The target is an ArnR1-like winged helix-turn-helix domain-containing protein from Bacillota.

Target sequence: MSSSELRYLIAANDLAKELQSVKQTDIANRLHVTKVSAYNAIERLREKEYIEKNDRKIVLTDRGREVLNEYMTIIRFMSAHLSLHCGTTENQAYEDALNATCAFSDVTRNGVANFIKSEMKGAQQALID

Starting minibinder sequence: MTRRELYRLAFKEFAKAAKSGDPEAIRKYLMLLLDMYFQGEDGPTKEEYEEIKRIYFEAARRQ

Folding the sequences together gives this model.
Amino acid sequence: MSSSELRYLIAANDLAKELQSVKQTDIANRLHVTKVSAYNAIERLREKEYIEKNDRKIVLTDRGREVLNEYMTIIRFMSAHLSLHCGTTENQAYEDALNATCAFSDVTRNGVANFIKSEMKGAQQALID
Amino acid sequence: MTRRELYRLAFKEFAKAAKSGDPEAIRKYLMLLLDMYFQGEDGPTKEEYEEIKRIYFEAARRQ
């Protein structure tokens, strides 16, 4: 998924936590983009089955939530380590992590996300032991 | 366990690891704390995150 498309999926997910019903105009306003640009990006996400439209209401599918979780797992990890170790601001680290994650092949992205999740699970288990 | 309870437990183990100079434990628990901060909601506050960073860099300088 392109970084542009991912930003729309993130916006849709964030707005779903804030609003009872998410519309295309809400996403366009959040991202400061034209109505045409938002329509085109949302149609691409719908074609990929990451979102669906129910009577103008935009909802993430299970596939959309799963793929977003894969991307965000990597983005949070990379953002944290870039900002901590490499002297970037949190905003710049987020932007660089997002773009880098989108540049990975699908196989690499899945493998990196699974590795990070496994490390997190191991650390959480150690707290309980 | 709530996210605040998880944070307190992770921070306790992180601080202990930093004091004892255990780099494997420091890295392990720091990873959890950073992920919780960047997720938001009931994770570390900005002030708590700044304290985590101070503890980390102080421990790194003593090695």

Every structure and binding effect described here is a computational prediction, not a measurement.

## Met31Ile

What does Met31Ile in the binder's second helix mean for binding? Predicted binding is essentially unaltered. Methionine touches target Phe77, Glu119 and Met120, while the shorter isoleucine gives up Glu119, apparently at little cost. The starting sequence remains the working design.

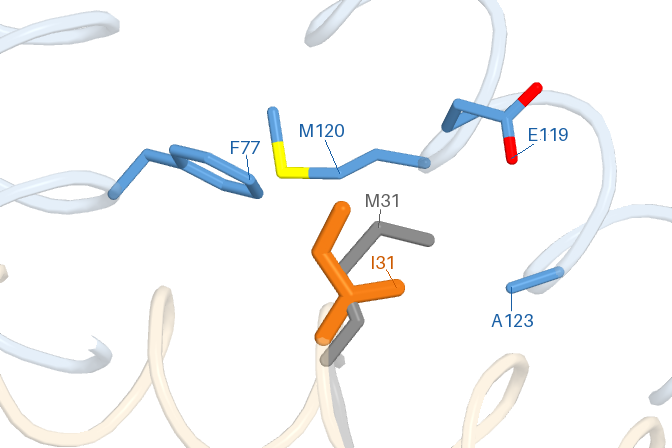
Met31Ile, with the old side chain gray, the new one orange, and target Phe77, Glu119 and Met120 blue. Throughout, dashed lines are the polar contacts of just the one model drawn; only those that persist from model to model count as bonds in the text.

## Phe38Trp

Does Phe38Trp, also in helix 2, hurt binding? No, it is predicted to help greatly. Tryptophan keeps phenylalanine's contacts with target Arg76, Ser79 and Ala80 and extends to Glu90 and Tyr94, so its larger ring system probably buries more surface. Trp38 enters the working design.

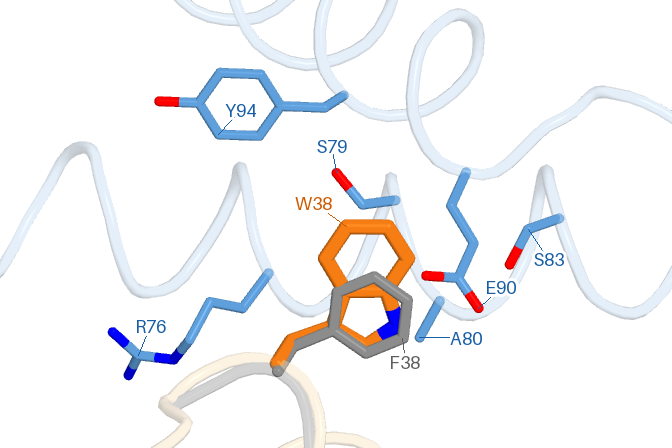
Phe38Trp beside target Arg76, Ser79, Ala80, Glu90 and Tyr94.

## Lys28Met and Met31Trp

Would Lys28Met with Met31Trp mature affinity? No, predicted affinity erodes severely. The original helix 2 residues meet target Ala123 and Ala126 through lysine, and Phe77, Glu119 and Met120 through methionine. The variant cannot be placed reliably on the target, and this pair alone cannot show which substitution is responsible.

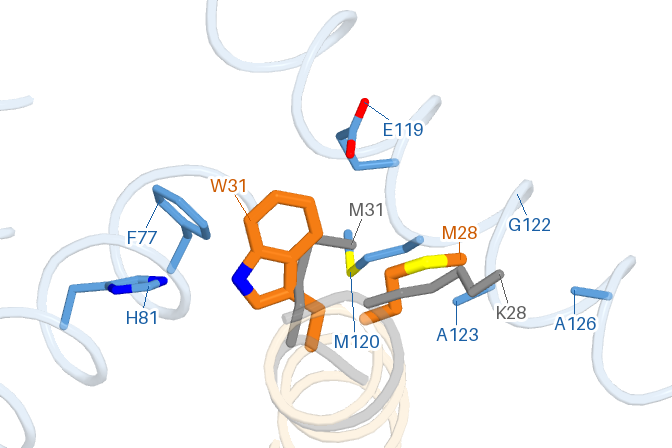
Lys28Met and Met31Trp with target Phe77, Glu119, Met120, Ala123 and Ala126.

## Tyr29Phe

Could you tell me whether Tyr29Phe improves affinity? No, modelled affinity is steady. Either ring on helix 2 rests against target Ala126 and Leu127, suggesting that the hydroxyl adds little on this nonpolar patch. The working design keeps tyrosine.

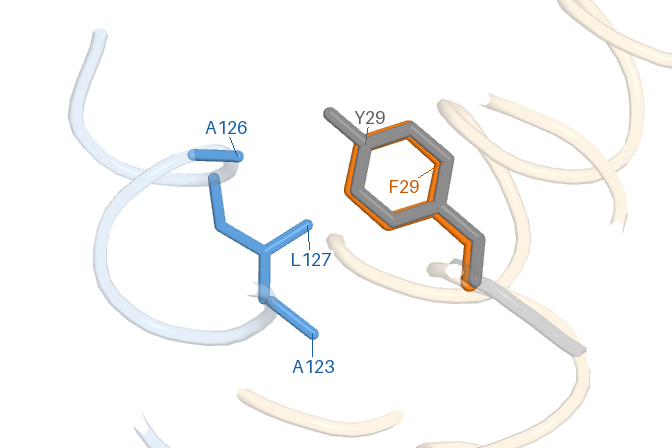
Tyr29Phe near target Ala123, Ala126 and Leu127.

## Leu32Tyr

How does Leu32Tyr affect binding? Predicted binding is reduced, so leucine stays. Both side chains reach from helix 2 to target Ala123, Gln124 and Leu127, but tyrosine loses Met120. Its long, rigid ring may fit this stretch less well than an aliphatic group.

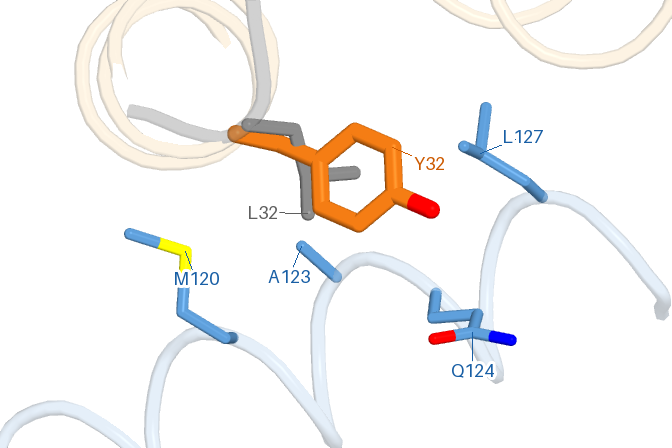
Leu32Tyr with target Met120, Ala123, Gln124 and Leu127.

## Arg27Leu

Does Arg27Leu weaken binding? No, computed binding is essentially unchanged. This helix 2 position loses its salt bridge to target Glu119, and the binder shifts, with leucine meeting target Ala80, His81, Leu84 and His85. New hydrophobic contact may offset the lost charge pair. The working design keeps arginine.

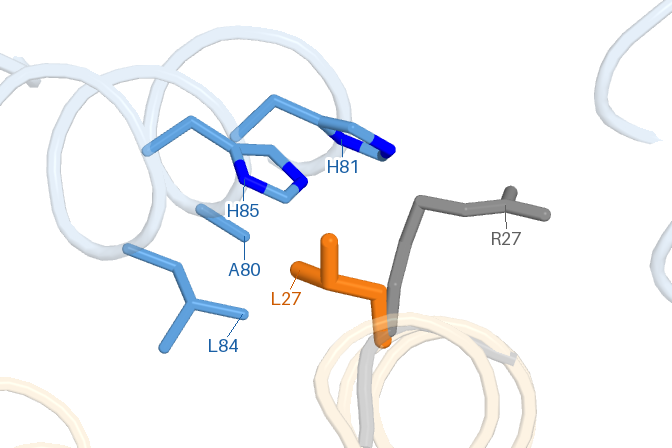
Arg27Leu near target Ala80, His81, Leu84 and His85, with the old binder overlaid on the new pose.

## Leu9Tyr

Would Leu9Tyr count as affinity maturation? No, it erodes predicted affinity and is set aside. Leucine in helix 1 sits against target Leu127, whereas tyrosine only grazes it. The aromatic ring seems a poorer match for that aliphatic side chain.

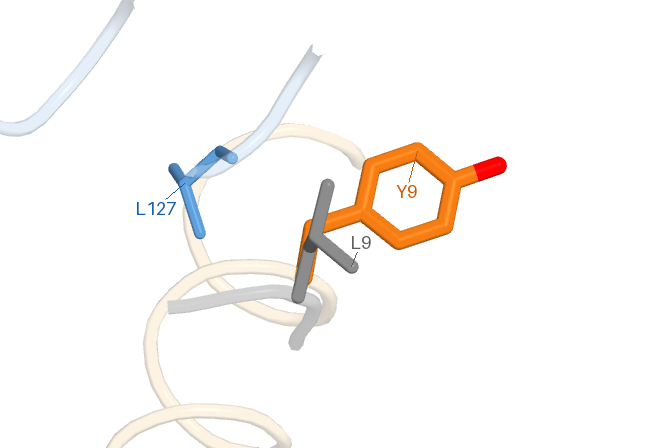
Leu9Tyr beside target Leu127.

## Met31Ile and Leu32Glu

Can you say whether Met31Ile with Leu32Glu improves affinity? No, predicted affinity drops sharply, and neither is kept. Isoleucine retains only target Phe77. Glutamate hydrogen-bonds to target Gln124 but loses leucine's contacts with Met120, Ala123 and Leu127. Since Met31Ile alone is neutral in the starting design, the charge on a mostly nonpolar surface is the likelier problem.

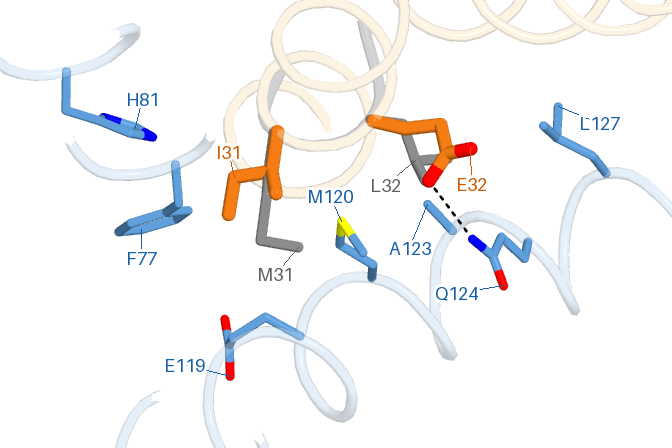
Met31Ile and Leu32Glu with target Phe77, Met120, Ala123, Gln124 and Leu127.

## Tyr29Phe and Met31Trp

What is the binding consequence of Tyr29Phe with Met31Trp? Modelled binding is about the same, and neither is adopted. Phenylalanine preserves contact with target Ala126 and Leu127. Tryptophan adds target His81 and Phe115 to methionine's partners, so there appears to be room for it, though the wider contact brings no evident gain here.

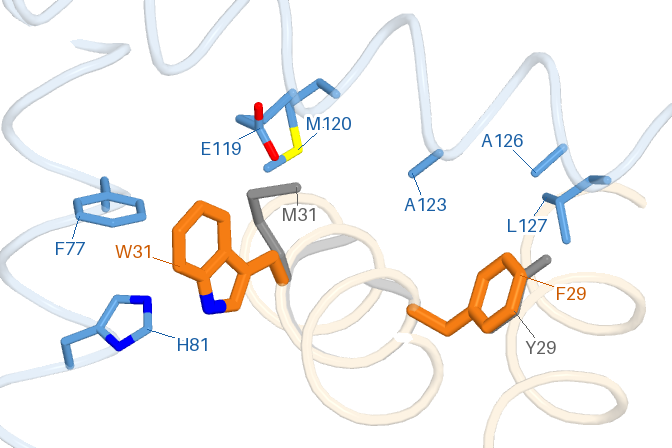
Tyr29Phe and Met31Trp near target Phe77, His81, Met120, Ala126 and Leu127.

## Leu9Tyr and Leu32Ala

Does Leu9Tyr with Leu32Ala hurt binding? Yes, predicted binding suffers badly, and both leucines stay. Each touches target Leu127, and binder Leu32 also meets Met120, Ala123 and Gln124. No dependable bound arrangement emerges for the variant. Trimming position 32 to a methyl group may compound the penalty already seen with Leu9Tyr.

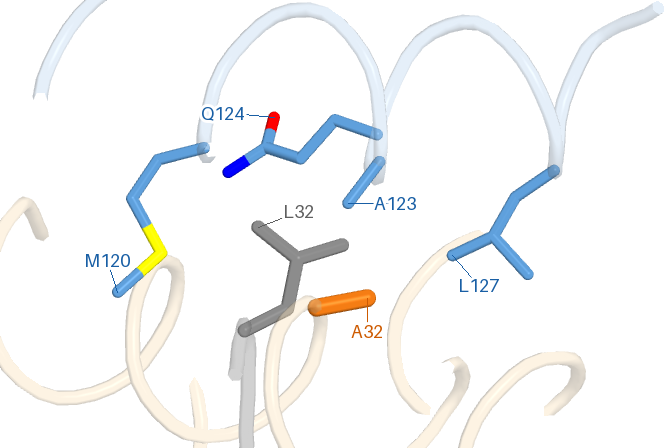
Leu32Ala with target Met120, Ala123, Gln124 and Leu127.

## Trp38Tyr

Is Trp38Tyr an affinity-maturing substitution? No, computed affinity erodes. Tyrosine still meets target Arg76, Ser79 and Ala80 but, like phenylalanine, misses Glu90 and Tyr94. Binder Tyr37 also loses its hydrogen bond to Glu90. This supports the idea that tryptophan's reach matters, and it stays.

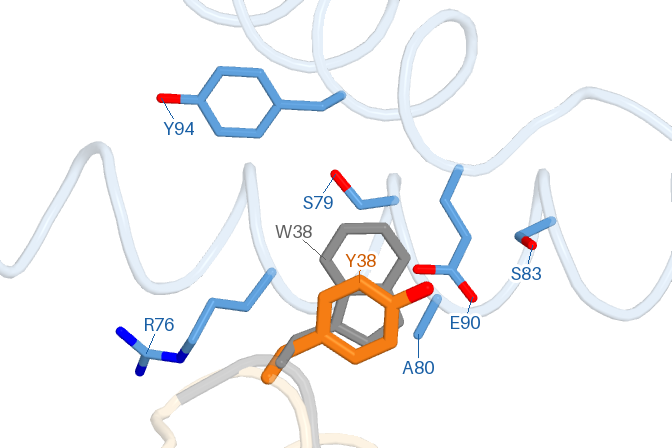
Trp38Tyr beside target Arg76, Ser79, Ala80, Glu90 and Tyr94.

## Lys28Met

Could you tell me whether Lys28Met alone improves affinity? No, predicted affinity falls steeply, so lysine remains. Lysine lies against target Ala123 and Ala126, while the variant has no trustworthy placement. Those contacts do not explain why methionine fares so poorly, but this substitution could account for the earlier loss when paired with Met31Trp.

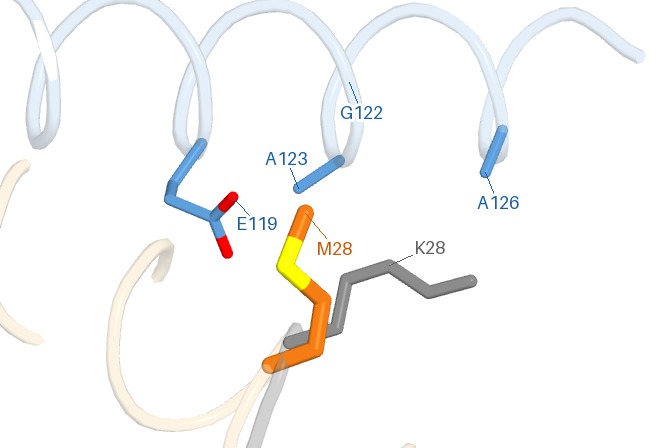
Lys28Met overlaid on the earlier design's pose, with target Glu119, Gly122, Ala123 and Ala126.

## Leu34Met

What does Leu34Met do to binding? Predicted binding is enhanced. Leucine on helix 2 touches only target Ala80, whereas methionine also reaches His81 and Leu84. Its longer, flexible chain probably follows the target helix more closely. Met34 joins Trp38 in the working design.

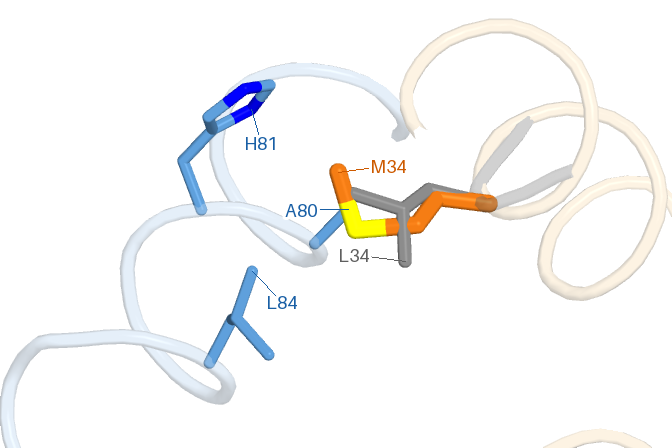
Leu34Met with target Ala80, His81 and Leu84.

## Leu6His

Does Leu6His harm binding? No, modelled binding hardly changes. Leucine in helix 1 only brushes target Gln124 and Leu127, and histidine makes no consistent contact, so there is probably little to lose. Leucine is retained.

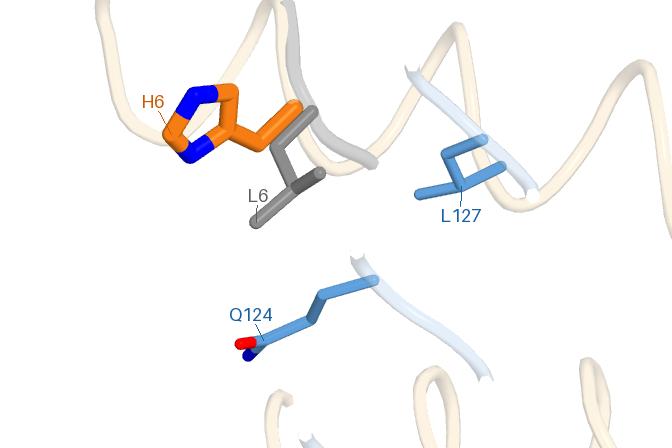
Leu6His near target Gln124 and Leu127.

## Leu32Val

Would Leu32Val mature affinity? No, predicted affinity stays flat. In the current working design, leucine meets target Ala123, Gln124 and Leu127, and valine trades Leu127 for Met120. A smaller branched hydrophobic residue seems adequate here, though leucine stays.

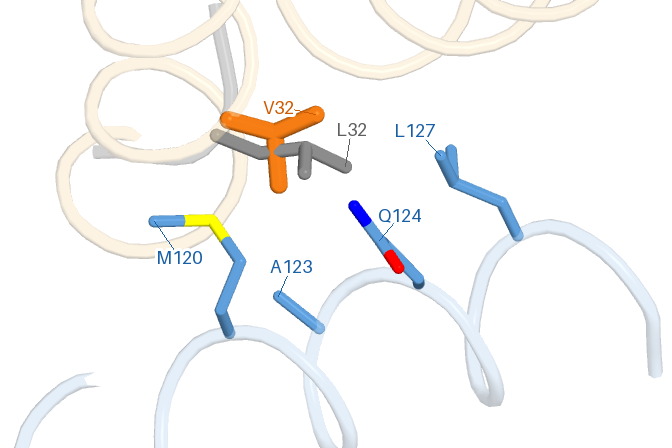
Leu32Val beside target Met120, Ala123, Gln124 and Leu127.

## Met31Trp and Lys46Arg

May I ask whether Met31Trp with Lys46Arg improves affinity? Yes, predicted affinity improves, and both enter the working design. Tryptophan keeps target Phe77 and Glu119, loses Met120, and gains Phe115 and His81, hydrogen-bonding to the latter. Arginine in helix 3 preserves lysine's salt bridge to target Glu90. The new hydrogen bond may help, but neither substitution is tested alone, and Met31Trp gives no gain alongside Tyr29Phe, so the credit belongs to the pair.

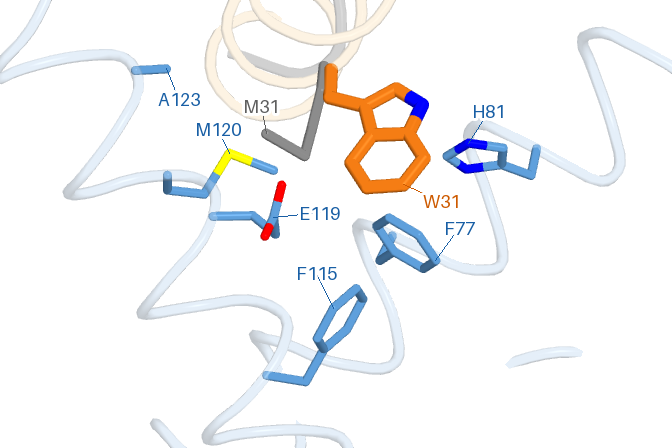
Met31Trp with target Phe77, His81, Phe115, Glu119 and Met120.

## Ala10Leu

How does binding respond to Ala10Leu? Predicted binding is greatly reduced, so alanine stays. Alanine in helix 1 scarcely reaches target Leu127. Leucine makes fuller contact, but binder Trp31 loses target Phe115. The added bulk may disturb how the binder sits, although the contacts do not explain so large a loss.

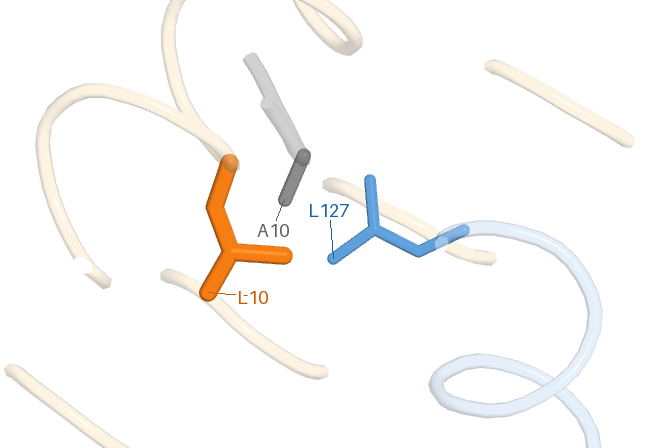
Ala10Leu beside target Leu127.

## Tyr37Asn

Does Tyr37Asn hurt binding? Yes, it is predicted to hurt severely, and tyrosine is kept. Tyrosine on helix 2 lies against target Glu90 and hydrogen-bonds to it. Asparagine is also polar but appears too short, making no lasting contact. Neighbouring binder Trp38 also loses target Ser79 and Ala80.

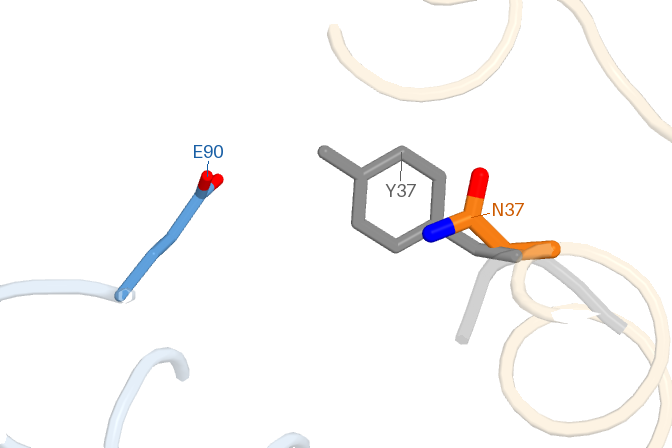
Tyr37Asn near target Glu90.

## Gln39Glu

Would Gln39Glu be considered affinity-maturing? No, computed affinity stays level, and glutamine remains. Either residue on helix 2 touches target Arg76. Glutamate offers a complementary charge, but no salt bridge appears, which may explain the lack of gain.

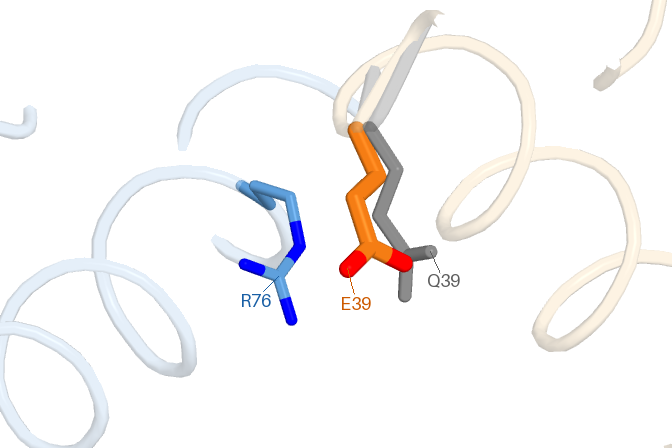
Gln39Glu beside target Arg76.

## What the target wants

The best design overall carries Met31Trp, Leu34Met, Phe38Trp and Lys46Arg, and is predicted to bind far better than the start.

Final sequence: MTRRELYRLAFKEFAKAAKSGDPEAIRKYLWLLMDMYWQGEDGPTREEYEEIKRIYFEAARRQ

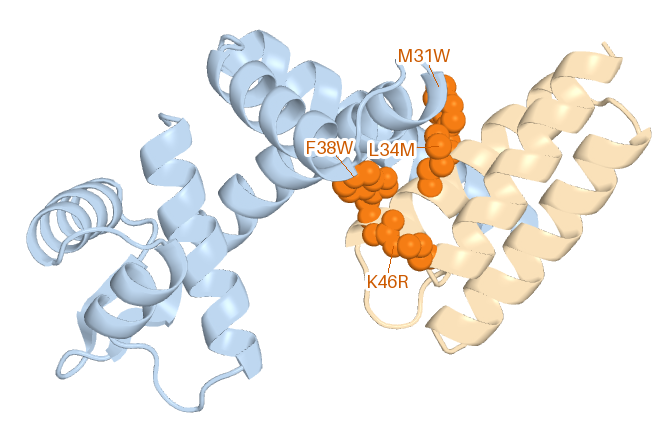
The final complex, with the target pale blue, the binder pale orange and the substituted side chains as orange spheres.

The predictions favor an interface carried by the binder's second helix. They prefer tryptophan at 38, spanning target Arg76 to Tyr94, flexible methionine at 34 against target Ala80, His81 and Leu84, and tyrosine at 37 to reach target Glu90. Position 32 suits a medium aliphatic residue, leucine or valine, and position 29 accepts tyrosine or phenylalanine. Binder Trp31, by target His81, and Arg46, paired with target Glu90, are favored together.

The predictions also favor keeping binder Lys28, Leu9 and the small Ala10. They argue against smaller rings at 38, asparagine at 37, methionine at 28, tyrosine or probably glutamate at 32, and extra bulk at 9 or 10, where helix 1 faces target Leu127.